Biochemist: Which surface does this 73-residue minibinder cover on its target, a DUF1488 family protein from Paraburkholderia tropica?

The target sequence is MLISFPADPLPQVNRRVLSFYVLVDSVDIVCEISFEALEDHFGVNTRSGQSVVDAFHAHREEFASLVGHTVSHRLHGRRCQIFSRDIVYARAERHA

The starting binder is MSVEERLSEFIAELREVKASGDKEALRRVLEKHRDIRRYLGERDPYFKSISIPIDDNAPSDLLEMAEMALDAQ

Predicted structure:
């Protein structure tokens, strides 16, 4: 499974959700993660959309790993929603 | 009341439940908001994918699902 982040579209924030785009084996997928999960598991400052986007770029490697662990059971069409449970599970597998 | 307003109320109450850790309060919030949960389950393919067990993480996962549903409005 090959995971990469395309140059476009850029990560976007709407309300309290971060959307970012990934190529999974050359297939374009949109991933969504809530500010709640970002605050709880990445310590992200969610006061502004730009600070969330900046934090995404700072954690790119972990987000790629997270997508790799999550896409097989969270994908519906071309959309993949990621929850706190998925973050906890992915981190536990890294240390197993 | 609009779907957006109902979702906002649901999110606010889930946030309170998450902060308190009160499992009885979680059950009351879920029952109170049964109509919006059913509405979303009928329209959002992701909500139809029942993948969130009721455990200590349920308030976080439900809050996160609700935030994503509000974004889609």
């Amino acid at each position: 499974m090959l995971i990469s982040f395309p140059a476009d579209p850029l990560p976007q924030v709407n309300r309290r959700v971060l959307s970012f785009y990934v190529l999974v084996d050359s297939v374009d997928i949109v991933c969504e993660i809530s500010f709640e999960a970002l605050e709880d598991h990445f310590g992200v400052n969610t006061r502004s959309g730009q600070s969330v986007v900046d934090a995404f770029h700072a954690h790119r490697e972990e987000f790629a790993s997270l997508v790799g662990h999550t896409v097989s059971h969270r994908l519906h069409g071309r959309r993949c929603q990621i929850f706190s449970r998925d973050i906890v599970y992915a981190r536990a597998e890294r240390h197993a | 009341m609009s779907v957006e307003e109902r979702l906002s109320e649901f999110i606010a109450e889930l946030r309170e439940v998450k902060a308190s850790g009160d499992k009885e309060a979680l059950r009351r919030v879920l029952e109170k908001h049964r109509d919006i949960r059913r509405y979303l389950g009928e329209r959002d393919p992701y909500f139809k994918s029942i993948s969130i067990p009721i455990d200590d993480n349920a308030p976080s996962d439900l809050l996160e699902m609700a935030e994503m549903a509000l974004d889609a409005q």

Structural biologist: It covers a patch of strands with their neighbouring loops and helices. The target offers nonpolar surface at Val17, Ile33 and Phe83, acids at Glu32, Glu36 and Asp40, and positive charge at Arg15, Arg16, Arg74 and Arg85. All structures and binding outcomes here are computed predictions, not measurements. Each trial is compared with the parent, meaning the best design so far.

Biochemist: Is the M65L variant expected to keep, gain or lose binding?

Structural biologist: It is likely to keep it, and the parent stays. In the binder's last helix, leucine rests against target Phe83 as Met65 does, so either nonpolar side chain seems to suit the ring. Binder Met68 loses touch with target Glu32 and Ser34 at no apparent cost.

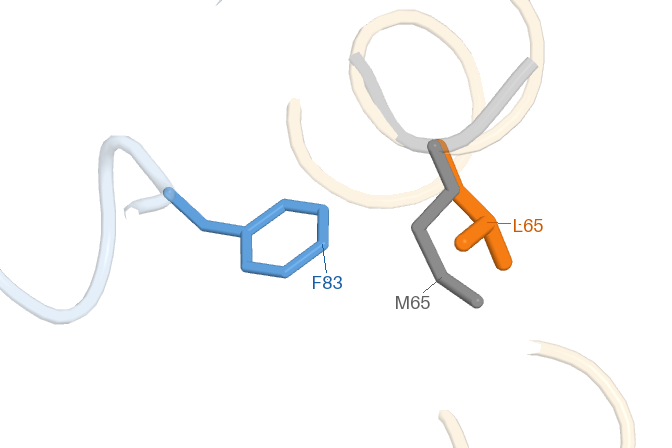
M65L beside target Phe83, with the old side chain gray, the new one orange and the target residue blue. Only one of the repeated predictions is pictured each time, with dashes for its possible hydrogen bonds; the discussion ignores those that don't recur across predictions.

Biochemist: Do K18H, P53Y, E64N and M68H together give a predicted gain in affinity?

Structural biologist: No, predicted affinity drops sharply, and the set is discarded. In the parent, binder Lys18 pairs with target Glu36 and Asp40, and binder Pro53 touches target Arg85. Binder Glu64 hydrogen-bonds to target Ser84, while binder Met68 lies across the target's strands. The variant cannot be placed reliably, so its contacts are unknown, and no single mutation can be blamed.

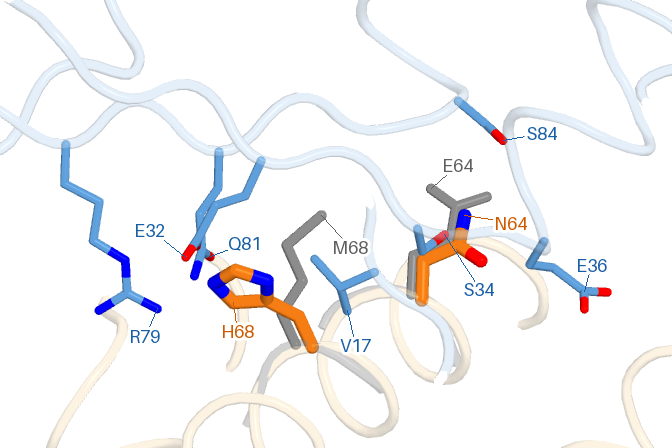
E64N and M68H laid onto the parent's pose, near target Glu32, Ser34, Glu36, Gln81 and Ser84.

Biochemist: What happens to predicted affinity when L63I is introduced?

Structural biologist: Predicted affinity rises, making this the parent. Both side chains touch target Glu36 from the last helix, but other contacts change. Binder Glu67 gains contact with target Arg16 and a hydrogen bond to the target's Glu36 backbone, while some packing on target Phe83 and Ser34 is lost. Isoleucine branches closer to the backbone, which may adjust how the helix sits.

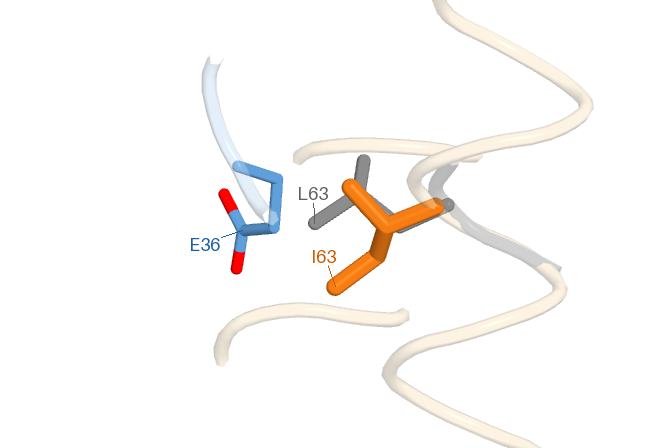
L63I beside target Glu36.

Biochemist: Should we expect M65E to keep, gain or lose binding?

Structural biologist: It is expected to lose a great deal, so Met65 stays. Methionine only grazes target Phe83 in this parent, whereas glutamate presses against it, and a charge beside that nonpolar ring is probably costly. The binder also shifts, bringing its Ile54 against target His73 and Arg85 and breaking the salt bridge from its Glu4 to target Arg15.

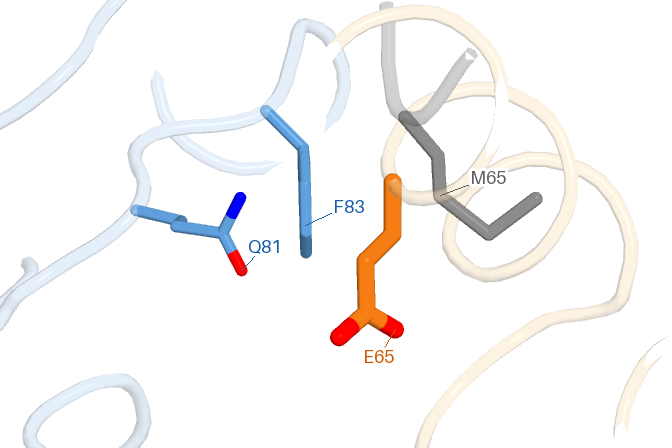
M65E with target Gln81 and Phe83.

Biochemist: Is E64P predicted to be a gain-of-affinity mutation?

Structural biologist: No, it greatly reduces predicted affinity and is dropped. Binder Glu64 touches target Ser34, Glu36, Ala37, Phe83 and Ser84, hydrogen-bonding to the last. Proline retains only the Ser34 contact, and binder Asp61 loses its hydrogen bond to the target's Arg85 backbone. Lacking an amide hydrogen, proline probably distorts the last helix as well as covering less surface.

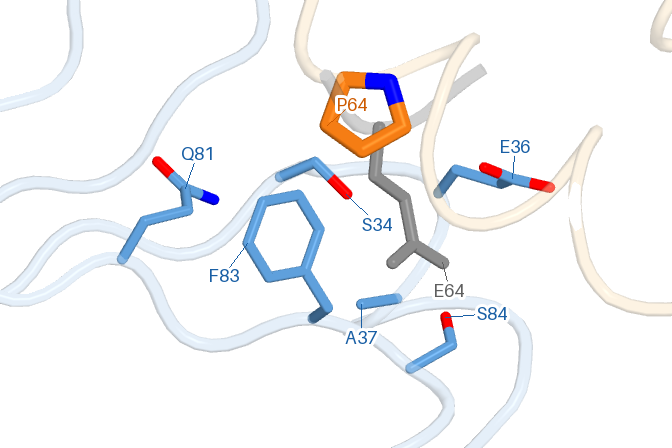
E64P among target Ser34, Glu36, Ala37, Phe83 and Ser84.

Biochemist: What happens to modelled affinity with Y46D, I50V, M68F and D71A together?

Structural biologist: Modelled affinity rises, and all four enter the parent. In a binder loop, Tyr46 hydrogen-bonds to the backbone of target Arg74 and Gln81; aspartate instead forms a salt bridge with Arg74 and a hydrogen bond to target His76. Shortening binder Ile50 to valine gives up its contact with target Phe83.

In the last helix, binder Phe68 keeps methionine's contacts with target Glu32, Ile33, Gln81 and Phe83, and adds Val17 and Ser34. Binder Ala71 removes a negative charge near target Glu32, still touches target Val17, and hydrogen-bonds to target Asn14 through its own backbone. Broader packing and better charge matching could both help, but the contributions cannot be separated.

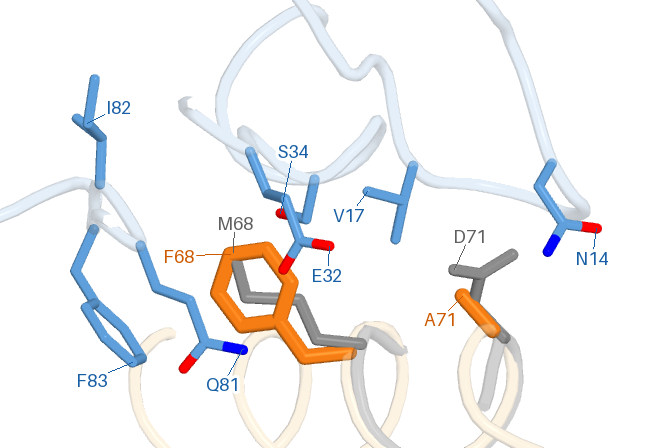
M68F and D71A with target Asn14, Val17, Glu32, Ser34, Gln81 and Phe83.

Biochemist: Is N57V likely to keep, gain or lose binding?

Structural biologist: It is predicted to keep it, leaving the parent unchanged. Binder Asn57, early in the last helix, only brushes target Arg85, and valine finds no lasting partner, so little seems to be at stake. A new salt bridge between binder Arg15 and target Glu39 brings no evident benefit.

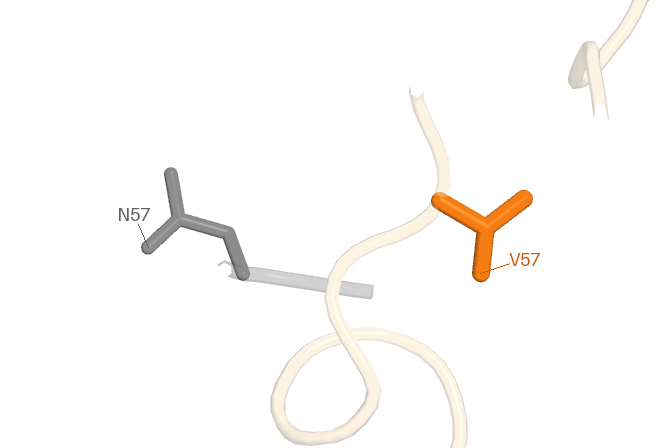
N57V, with the parent laid onto the variant's pose.

Biochemist: Does D61E count as a gain in computed affinity?

Structural biologist: No, computed affinity is about the same, so Asp61 stays. Either acid reaches from the binder's last helix to form a salt bridge with target Arg85. The longer glutamate also lies against that arginine, but the shared charge seems to matter more than length.

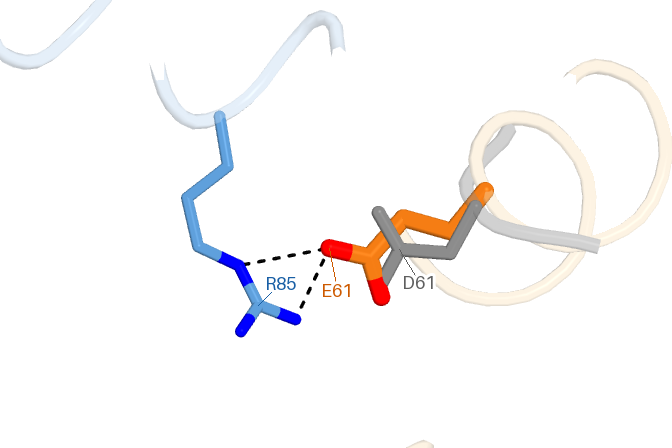
D61E beside target Arg85.

Biochemist: How does predicted affinity respond to F47W?

Structural biologist: It is predicted to hold steady, and the parent keeps Phe47. In the binder's fourth helix, neither ring makes a persistent contact with the target, which probably explains why the larger one adds nothing.

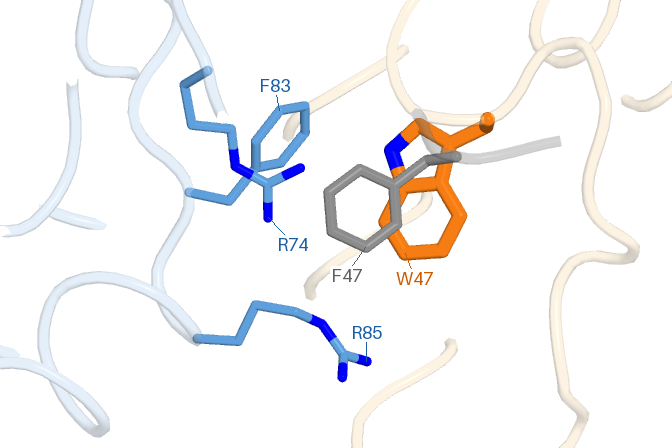
F47W with target Arg74, Phe83 and Arg85.

Biochemist: Is the K18S variant expected to keep, gain or lose binding?

Structural biologist: It is likely to lose binding and is set aside. Lys18, in the binder's first helix, forms salt bridges with target Glu36 and Asp40. Short, neutral serine makes neither, and binder Glu64 also slips off target Ala37. This acidic patch appears to favor a long, positive partner.

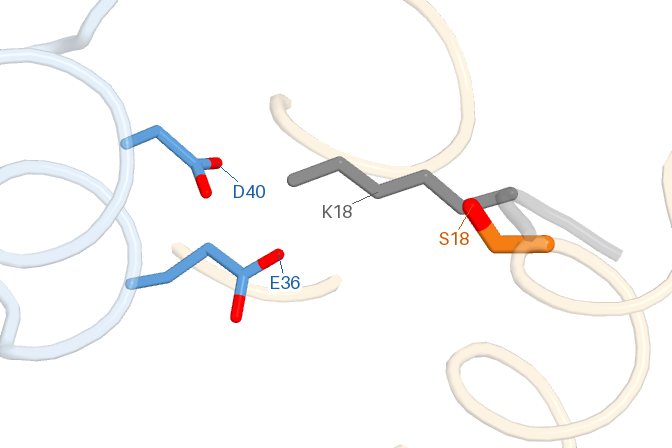
K18S with target Glu36 and Asp40.

Biochemist: Is S49E a gain-of-affinity mutation in the predictions?

Structural biologist: Yes, predicted affinity improves, and this becomes the parent. Ser49, in the binder's fourth helix, has no stable partner on the target. Glutamate forms a salt bridge with target Arg74, and its backbone hydrogen-bonds to target Arg85. Binder Val50 now engages target Phe83 and Arg85, and binder Asp61 meets Phe83 as binder Glu64 leaves it. The added charge pair plausibly draws this helix onto the target.

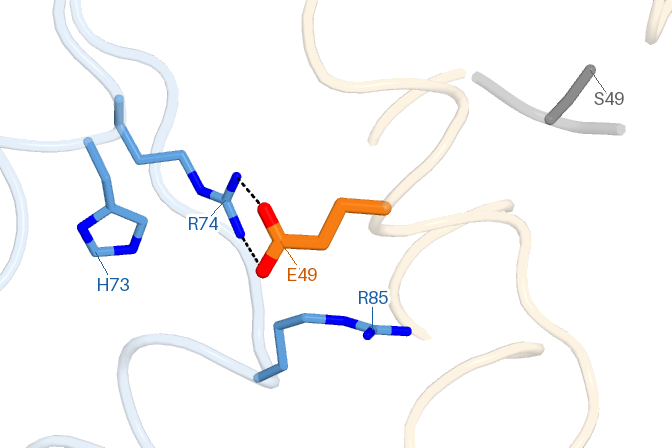
S49E with target His73, Arg74 and Arg85, the parent laid onto the variant's pose.

Biochemist: What happens to computed affinity when E49D, I63E, E67D and L70K are introduced?

Structural biologist: Computed affinity falls steeply, and none is kept. In the parent, binder Glu49 and Glu67 pair with target Arg74 and Arg16 respectively, and aspartates might fall short. I63E puts an acid where the binder touches target Glu36, and L70K puts a positive charge near target Arg15. These are only possible causes, since the mutations come together and no trustworthy arrangement of the complex emerges.

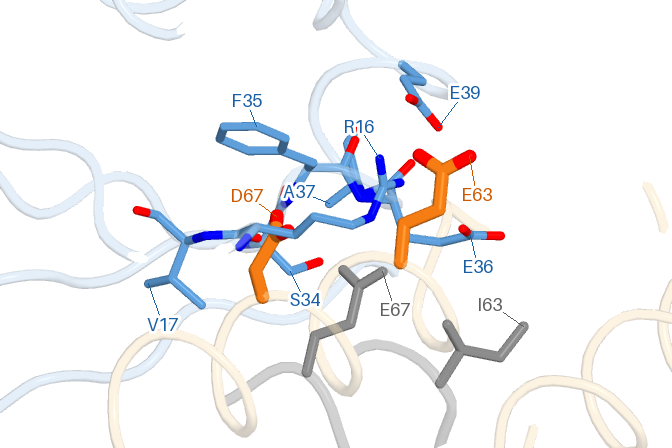
E67D and I63E laid onto the parent's pose, near target Arg16, Ser34, Glu36 and Glu39.

Biochemist: Would L70E be expected to keep, gain or lose binding?

Structural biologist: It is expected to lose binding, so Leu70 stays. Near the binder's end, the Leu70 backbone hydrogen-bonds to target Arg15. Glutamate hardly meets that arginine and forms no salt bridge, despite its opposite charge. Farther away, binder Glu49 loses its links to target Arg74 and Arg85, an effect the local contacts do not explain.

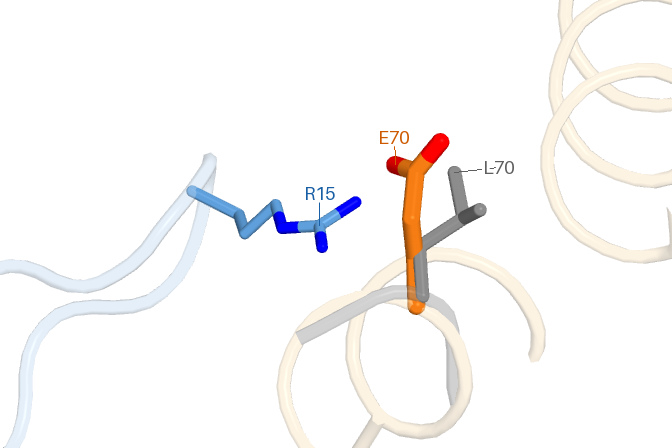
L70E beside target Arg15.

Biochemist: Is E49R predicted to increase affinity?

Structural biologist: No, it reduces predicted affinity, and Glu49 remains. Arginine loses glutamate's links to target Arg74 and Arg85 without settling on another partner, and binder Val50 lets go of target Phe83 and Arg85. Repulsion from the target's arginines is a likely cause, consistent with glutamate's advantage over serine.

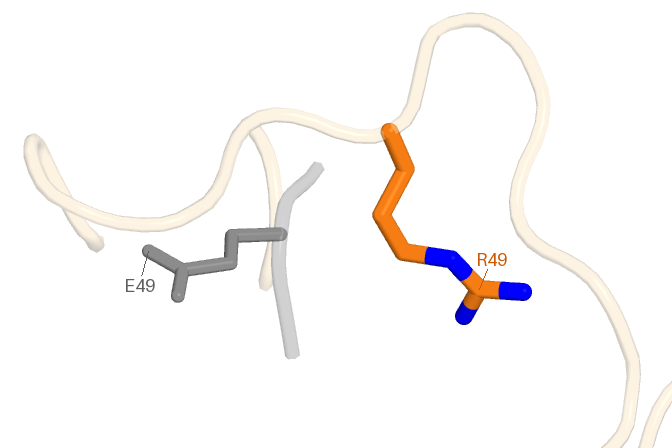
E49R, with the parent laid onto the variant's pose.

Biochemist: What does E67Y do to modelled affinity?

Structural biologist: Modelled affinity falls a long way, and the parent stands. From the last helix, binder Glu67 forms a salt bridge with target Arg16 and hydrogen bonds to target Ser34 and the Glu36 backbone. Tyrosine merely leans on Arg16, and binder Glu49 loses its links too. A bulky, neutral ring apparently cannot replace a carboxylate in this polar network.

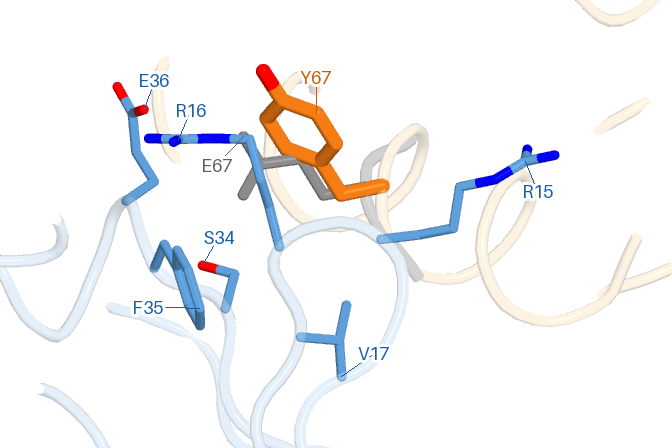
E67Y among target Arg15, Arg16, Ser34 and Glu36.

Biochemist: Is E64L likely to keep, gain or lose binding?

Structural biologist: It is predicted to keep it, so the parent retains Glu64. Leucine covers the same target residues, Ser34, Glu36, Ala37 and Ser84, and adds Phe83. It gives up the hydrogen bonds to Ser84 but removes a negative charge near target Asp40, and these effects may cancel. That suggests proline's penalty comes from lost packing or helix distortion more than from lost side-chain hydrogen bonds.

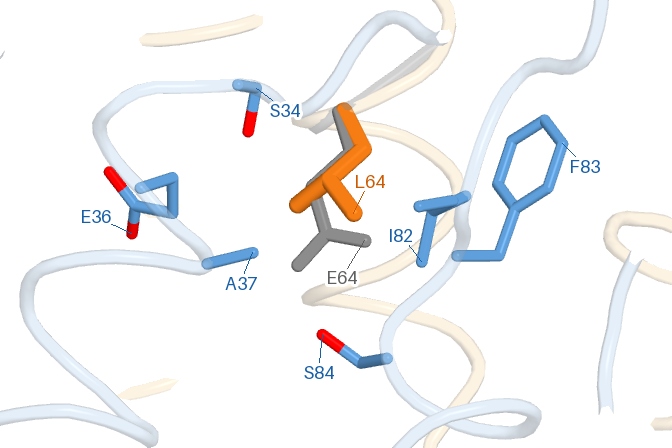
E64L among target Ser34, Glu36, Ala37, Phe83 and Ser84.

Biochemist: Which design comes out best overall?

Structural biologist: The one carrying Y46D, S49E, I50V, L63I, M68F and D71A. It is predicted to bind far better than the starting binder, with a confidently modelled interface.

Its sequence is MSVEERLSEFIAELREVKASGDKEALRRVLEKHRDIRRYLGERDPDFKEVSIPIDDNAPSDLIEMAEFALAAQ

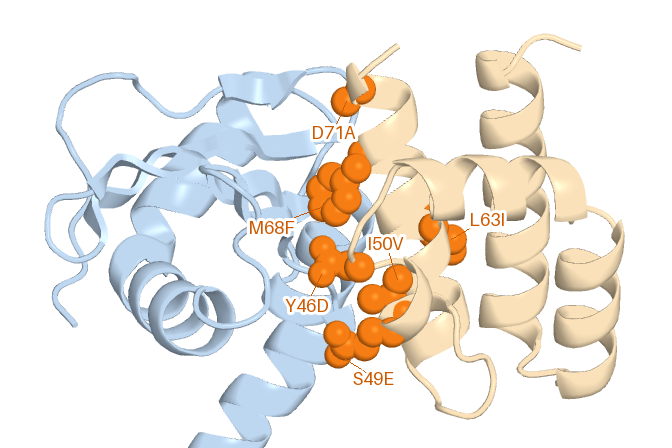
The whole final complex, with the target pale blue, the binder pale orange and side chains that differ from the start as orange spheres.

Biochemist: What does this target want from a binder?

Structural biologist: The predictions favor nonpolar packing surrounded by matched charges. Binder Val50, Met65 and Phe68 gather around target Phe83, and binder Phe68 and Ala71 cover target Val17. Isoleucine is preferred to leucine at binder position 63. Position 65 accepts methionine or leucine, and position 64 accepts glutamate or leucine.

Around that centre, they favor binder Lys18 facing target Glu36 and Asp40, binder Glu49 facing target Arg74, binder Glu67 facing target Arg16 and Ser34, and either acid at binder position 61 facing target Arg85. Binder Asp46 also pairs with Arg74, though it is supported only as a group with Val50, Phe68 and Ala71.

On the binder, the predictions argue against proline at 64, glutamate at 65 or 70, arginine at 49, and giving up the salt bridges at 18 or 67.